The binder covered a patch of loop and strand, edged by a little helix, on a DUF3828 domain-containing protein from Hyphomicrobiales. Aromatic side chains shared this surface with acidic and basic ones.

Target sequence: MYKLMVSAAALSFLAVGAASAETPETIVRGIYAGGLTQSSIGRLRAPENRARYFQPGLVRLFAADDKTENLCIDFAITSSGNDYDDKEIARTLRIETKAGDNRAAVDVRFRNFGEPNHIRYDFVRVGELWKIGDIASLSHRWRLSKLRC

Starting three-helix minibinder: MTREQRRRWISFLLRIMKAYGAIDDDTFAKYRRKAREVDGNPEKMEALVREVERLYEEALEAEERR

The two are predicted to dock like this:
């Protein structure tokens, strides 16, 4: 696989792997890339996508939330607040990833209306796919895994 | 924080507390009414913010003990 085959076969594997197996950091950068007003998080948690991007506990949480007339998740999960200054968020955005073989944490820091935000995305690798197992605000001390929907 | 930001902050904390199961629907509605009633009175609004933040800290502490 390695040194002599790397130029053709490894590039093919890397290109296919990179195209088909998103990393924790690229998933999270995608959530923030268009600003939070039109974040892709809604698409990722949609019924057709959620099993790809989220662990079973969060998949069940989102499915339960979709069925209730009284929304359980009635607040933003990409920030600690329901309003966004997307220019300030983009200007101050810092994303740091700590990845091991089977687990990763992506720490997102930004300011929104002058308020510091620190959101952590915990990932678990399942086969060749990375899935979000929890989302938490470390600045405002909430986490999805503690919700009782 | 502006007046509007304070109202949204209270609402945000209340929604998290409700989602944690720390307050029921009646308590949620009560604090939402209180926020509307004191809107426009800075001293009463600040007192309500502190009260809701205290409840939030209690909810977080209770969750840590579970």
């Amino acid at each position: 696989m390695y040194k002599l085959m790397v130029s053709a076969a490894a590039l093919s594997f890397l290109a296919v792997g990179a195209a088909s197996a998103e990393t924790p950091e690229t998933i999270v950068r995608g959530i923030y890339a268009g600003g939070l007003t039109q974040s892709s998080i809604g698409r990722l948690r949609a019924p057709e996508n959620r099993a790809r991007y989220f662990q079973p506990g969060l998949v069940r949480l989102f499915a339960a939330d979709d069925k209730t007339e009284n929304l359980c998740i009635d607040f933003a999960i990409t920030s600690s607040g329901n309003d966004y200054d997307d220019k300030e968020i983009a200007r101050t955005l810092r994303i740091e990833t700590k990845a091991g073989d089977n687990r990763a944490a992506v720490d997102v820091r930004f300011r929104n209306f002058g308020e510091p935000n620190h959101i952590r995305y915990d990932f678990v690798r399942v086969g060749e796919l990375w899935k979000i197992g929890d989302i938490a605000s470390l600045s405002h001390r909430w986490r999805l895994s503690k919700l009782r929907c | 924080m502006t007046r509007e930001q304070r109202r949204r902050w209270i609402s945000f904390l209340l929604r998290i507390m409700k989602a944690y199961g720390a307050i029921d629907d009646d308590t949620f509605a009560k604090y939402r009414r209180k926020a509307r009633e004191v809107d426009g009175n800075p001293e009463k609004m600040e007192a309500l913010v502190r009260e809701v933040e205290r409840l939030y800290e209690e909810a977080l502490e209770a969750e840590e003990r579970r």

Every structure and effect described here came from comparing computer predictions, and none was measured. All changes were to the binder, which ended at residue 66, so higher numbers belong to the target.

Round 1 changed isoleucine 16 to valine in the first helix, where Ile16 rested against the target's Phe75 and Trp142. Predicted binding rose, and the change was kept. Val16 touched the same two rings, and the binder's Phe12 traded Gly81 for His140. Losing one carbon may have let the helix settle more comfortably.

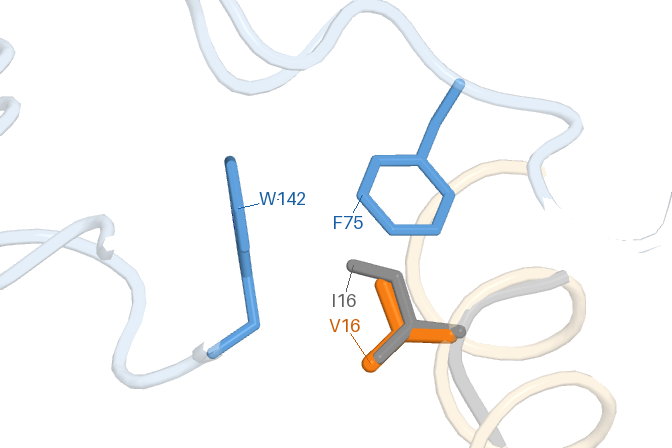
Isoleucine 16 to valine beside Phe75 and Trp142, with the old side chain gray, the new one orange and target residues blue. In every panel, a dashed line is a polar contact in that particular model; the text goes by what most predictions agree on, which may be fewer bonds.

Round 2 changed glutamate 63 to glycine in the third helix, where Glu63 lay against Lys146 and formed a salt bridge with Arg148. Applied to the best design so far, this strongly favored modelled binding and was carried forward. The backbone of Gly63 hydrogen-bonded to Lys146, and the binder's Arg66 bonded to that lysine's backbone. A closer approach probably outweighed the lost salt bridge.

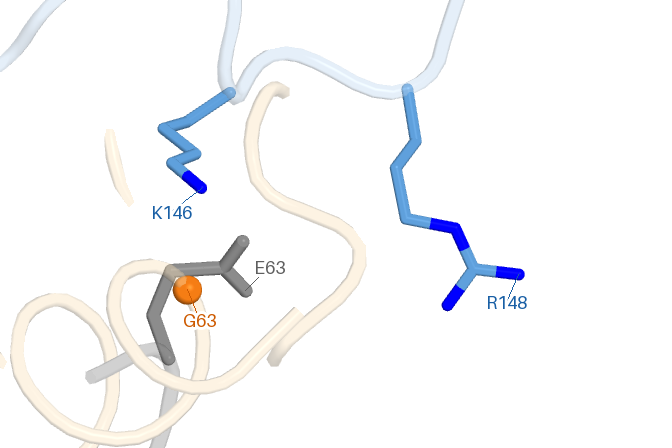
Glutamate 63 to glycine, with the target's Lys146 and Arg148.

Round 3 changed phenylalanine 12 to leucine, replacing a first-helix ring that touched Phe75, Ser80, His140 and Trp142. This made predicted binding far weaker and was discarded. The binder could not be placed reliably, perhaps because leucine filled too little of the space.

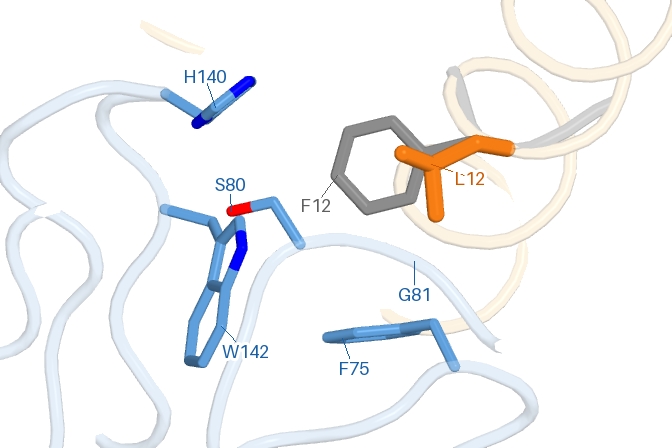
Phenylalanine 12 to leucine, overlaid on the earlier pose near Phe75, Ser80, His140 and Trp142.

Round 4 changed arginine 15 to histidine in the first helix, where Arg15 formed a salt bridge with Asp74. The calculation suggested poorer binding, so arginine stayed. His15 still touched Asp74 and hydrogen-bonded to it, but a mostly neutral ring was probably a poor substitute for a positive charge.

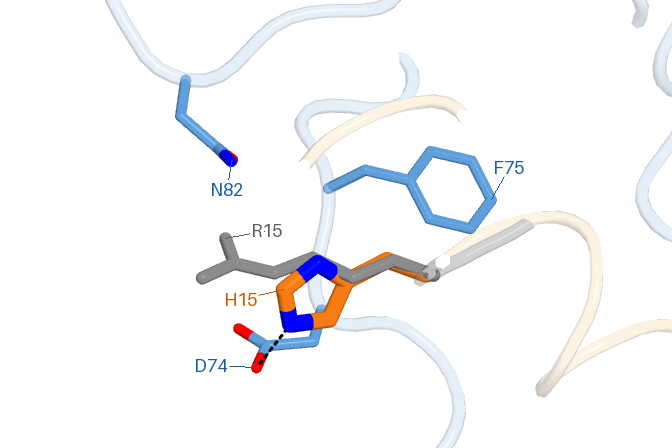
Arginine 15 to histidine, with the target's Asp74, Phe75 and Asn82.

Round 5 combined methionine 1 to arginine, phenylalanine 12 to leucine, alanine 29 to arginine and glycine 63 to alanine. Met1 and Ala29 had no lasting target contacts, Phe12 sat among the aromatics, and Gly63 bonded to Lys146. The set improved predicted affinity, and all four changes were kept.

Arg1 formed a salt bridge with Glu115, while the binder's Gln5 reached Glu115 and the backbone of Phe113, and its Arg8 leaned on Phe113. Ala63 kept the bond to Lys146 and added packing. Leu12 lost Trp142, and Arg29 found no partner. The new contacts may have compensated for a leucine that had fared badly alone, but no single change could be credited.

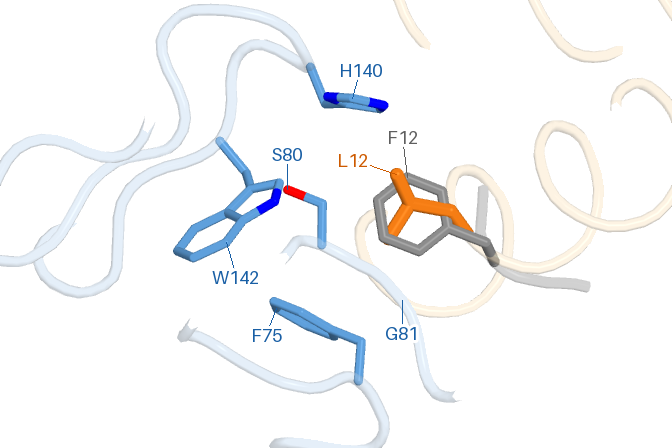
Phenylalanine 12 to leucine, with the target's Phe75, Ser80, His140 and Trp142.

Round 6 changed valine 16 to isoleucine, restoring the original residue against Phe75 and Trp142. In terms of predicted binding, this was a step backward from the best design so far, and valine stayed. Both ring contacts survived, but Gln5 and Arg8 lost their hold around Phe113 and Glu115, suggesting that the extra bulk nudged the helix.

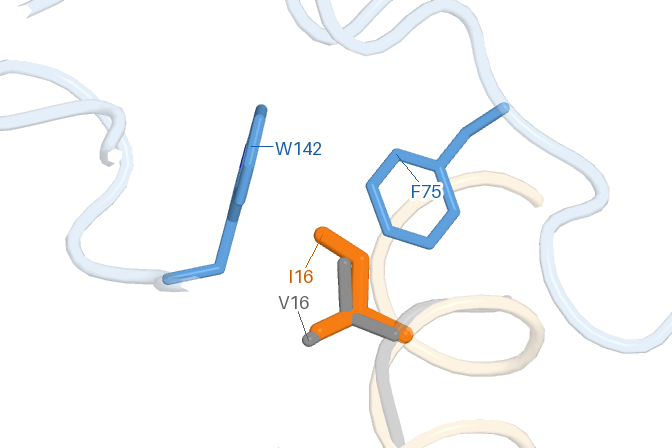
Valine 16 to isoleucine, with the target's Phe75 and Trp142.

Round 7 changed tyrosine 20 to lysine in the first helix. Tyr20 nestled against Trp142, Lys146 and Leu147 and hydrogen-bonded to the backbone of Arg143. Predicted binding dropped sharply, and the change was rejected. No dependable arrangement emerged, plausibly because lysine gave up both ring and hydroxyl while bringing positive charge to a basic stretch.

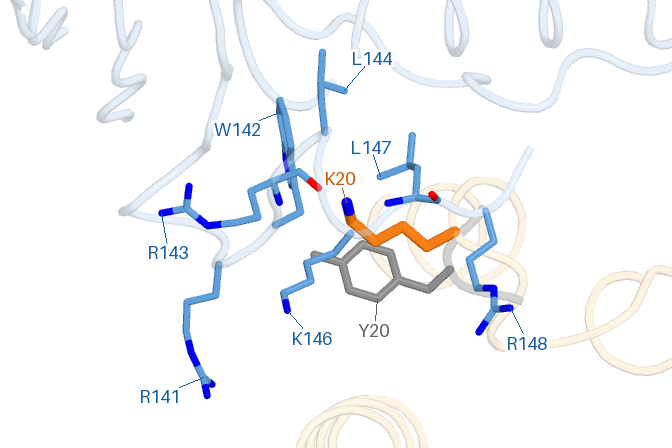
Tyrosine 20 to lysine, overlaid on the earlier pose near Trp142, Arg143, Lys146 and Leu147.

Round 8 combined leucine 12 to phenylalanine, tyrosine 20 to glutamate, glutamate 57 to leucine and alanine 63 to proline. Leu12 had touched Phe75, Ser80 and His140, Tyr20 lay by Trp142, Glu57 paired with Arg141, and Ala63 bonded to Lys146. Together the changes heavily disfavored modelled binding and were dropped. The binder's position became uncertain. Losing the tyrosine, losing a salt bridge and putting proline in a helix could each have contributed.

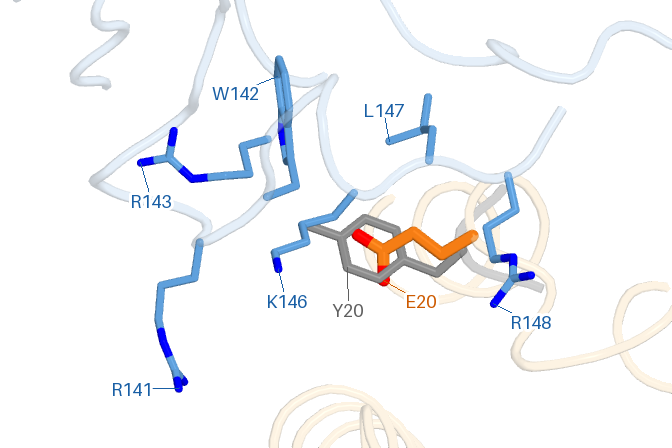
Tyrosine 20 to glutamate, overlaid on the earlier pose near Trp142, Arg143, Lys146 and Leu147.

Round 9 changed arginine 66 to leucine at the binder's tail. Arg66 bonded to the backbone of Lys146 and lay against Arg148 despite their like charges. The change made expected binding weaker and was not kept. Leu66 only grazed Arg148, so the hydrogen bond and packing apparently mattered more than the repulsion.

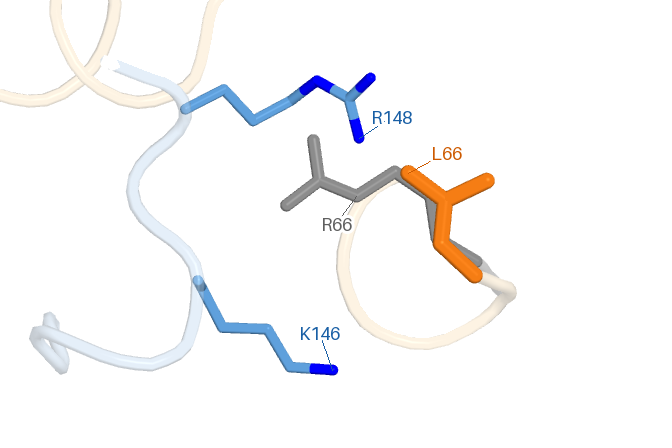
Arginine 66 to leucine, with the target's Lys146 and Arg148.

Round 10 combined aspartate 26 to glutamate, arginine 33 to glutamate, alanine 35 to methionine and glutamate 64 to aspartate. The first three sat in the second helix, off the interface, and Glu64 merely brushed Lys146. The calculation suggested essentially unchanged binding, and the set was not adopted. The replacements were equally uninvolved, which probably explained the result.

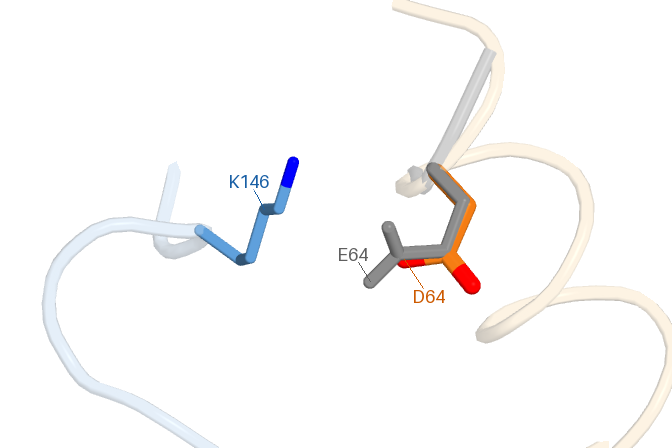
Glutamate 64 to aspartate, with the target's Lys146.

Round 11 combined leucine 12 to isoleucine, alanine 19 to leucine, glutamate 64 to tyrosine and arginine 66 to lysine. Ala19, in the first helix, touched Cys72 and Leu147 and shared a backbone hydrogen bond with Arg148. Leu12 lay by Phe75, and the other two by Lys146. The set greatly weakened predicted affinity and was discarded, with no trustworthy placement. Leucine may have crowded the close approach at position 19, although that change was not isolated.

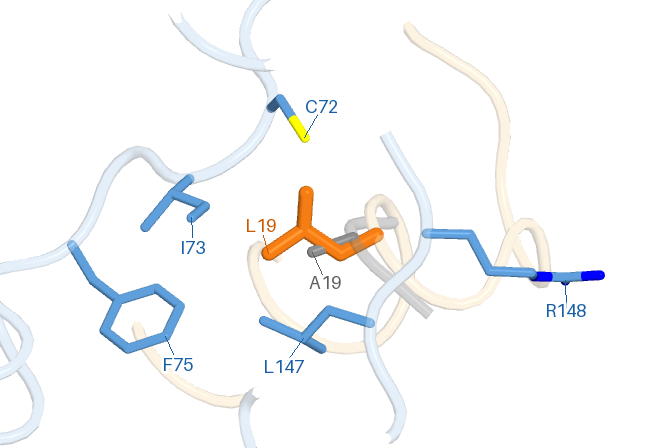
Alanine 19 to leucine, with the target's Cys72, Phe75, Leu147 and Arg148.

Round 12 changed arginine 15 to leucine at the salt bridge with Asp74. For predicted binding, this was a large step backward, and arginine stayed. The complex was no longer well defined. Leucine offered neither charge nor a hydrogen bond, which may explain why it cost more than histidine had.

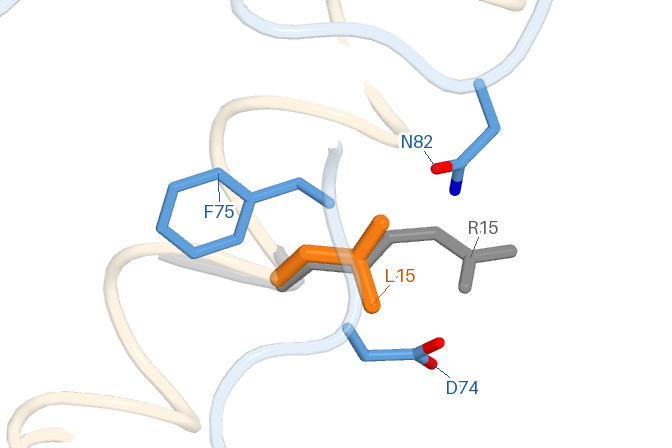
Arginine 15 to leucine, overlaid on the earlier pose near Asp74, Phe75 and Asn82.

Round 13 changed arginine 1 to lysine at the binder's tip, where Arg1 both lay against Glu115 and paired with its charge. Computed binding stayed about level, and arginine was retained. Lys1 kept the salt bridge without the packing, suggesting that either positive side chain would serve.

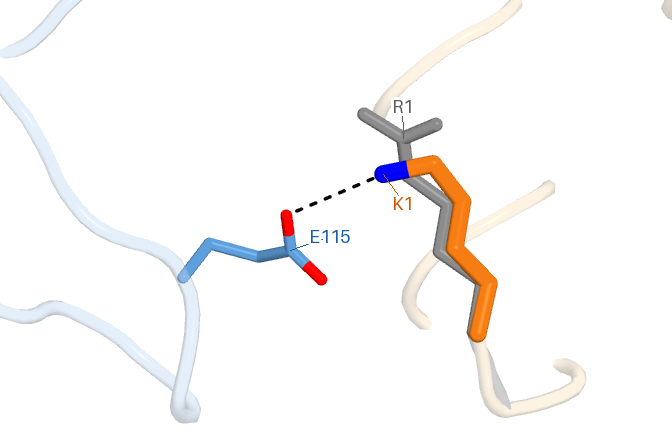
Arginine 1 to lysine, with the target's Glu115.

Round 14 combined tryptophan 9 to glutamate, leucine 12 to asparagine, arginine 15 to glycine and glutamate 57 to aspartate. Trp9 had rested on His140 and Leu12 on Phe75, Ser80 and His140, while Arg15 paired with Asp74 and Glu57 with Arg141. The combination strongly disfavored modelled binding and was rejected. Asp57 kept its salt bridge and Asn12 bonded to the backbone of Ser80, but Glu9 and Gly15 scarcely reached the target, and the contacts of Gln5 and Arg8 shifted. Stripping packing and charge from the first helix was the likely cause.

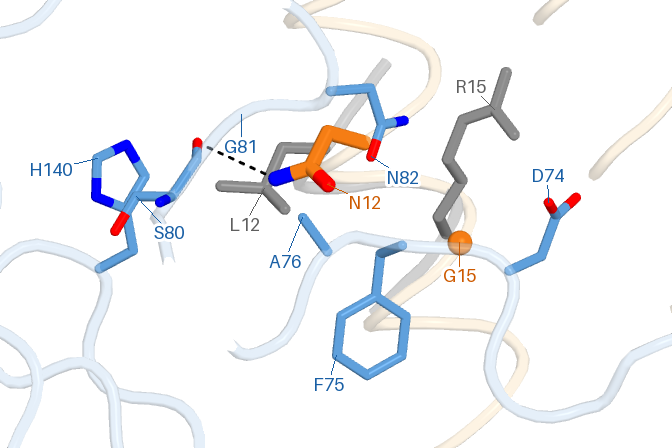
Leucine 12 to asparagine and arginine 15 to glycine, with the target's Asp74, Phe75, Ser80 and His140.

Round 15 changed alanine 63 to serine against Lys146. This made predicted binding little different, and alanine stayed. Ser63 preserved the backbone bond and the packing, consistent with a position that suited small residues.

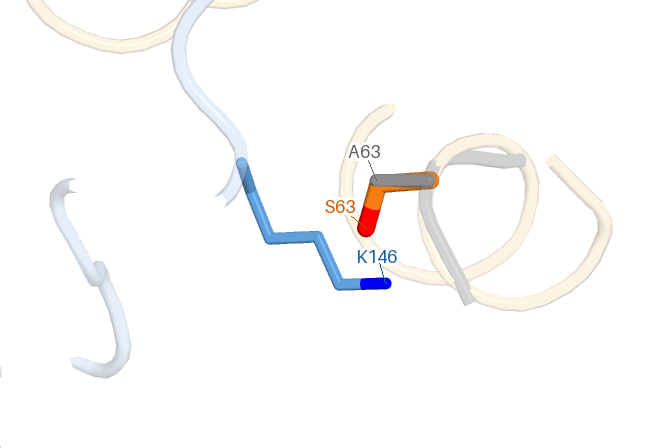
Alanine 63 to serine, with the target's Lys146.

Round 16 combined alanine 19 to leucine, tyrosine 20 to glycine, leucine 60 to proline and arginine 66 to isoleucine. Ala19 had touched Cys72 and Leu147, Tyr20 lay by Trp142, Leu60 rested on Arg141, and Arg66 met Lys146 and Arg148. The calculation suggested far poorer binding, and none was kept. With no reliable structure, crowding, the missing ring and a proline-distorted third helix all remained possible causes.

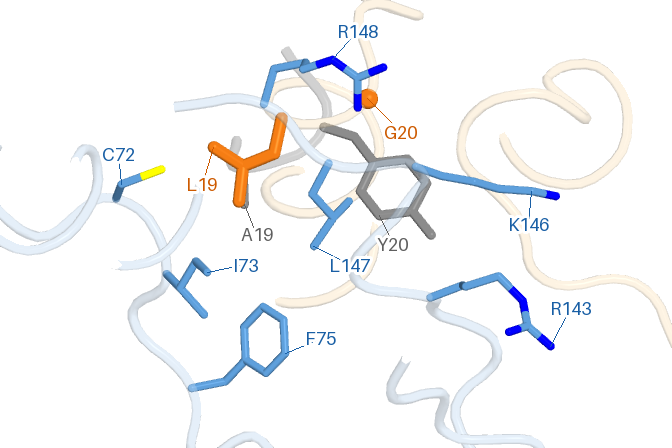
Alanine 19 to leucine and tyrosine 20 to glycine, with the target's Cys72, Arg143, Lys146, Leu147 and Arg148.

The best design overall came from round 5. It carried Arg1, Leu12, Val16, Arg29 and Ala63, had a confidently modelled interface, and was predicted to bind far better than the start.

Final sequence: RTREQRRRWISLLLRVMKAYGAIDDDTFRKYRRKAREVDGNPEKMEALVREVERLYEEALEAAERR

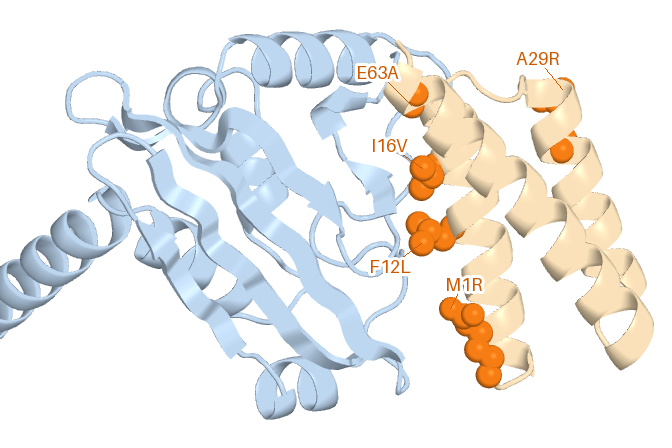
The final complex, with the target pale blue, the binder pale orange and side chains that differ from the start as orange spheres.

The predictions favored an interface carried mainly by the binder's first helix: a positive Arg15 facing Asp74, a compact Val16 on Phe75 and Trp142, and an aromatic, hydrogen-bonding Tyr20 beside Trp142. Trp9 and the small Ala19 looked worth preserving, though neither was changed alone. Position 12 appeared to need a hydrophobic residue, with leucine succeeding only alongside other changes, including a positive residue near Glu115. At the other end, the predictions favored a small residue at 63 and arginine at 66 against Lys146, while Glu57 and Leu60 met Arg141. They argued against removing the charge at 15 or the ring at 20, adding bulk at 16 and, less certainly, enlarging 19 or putting proline in the third helix.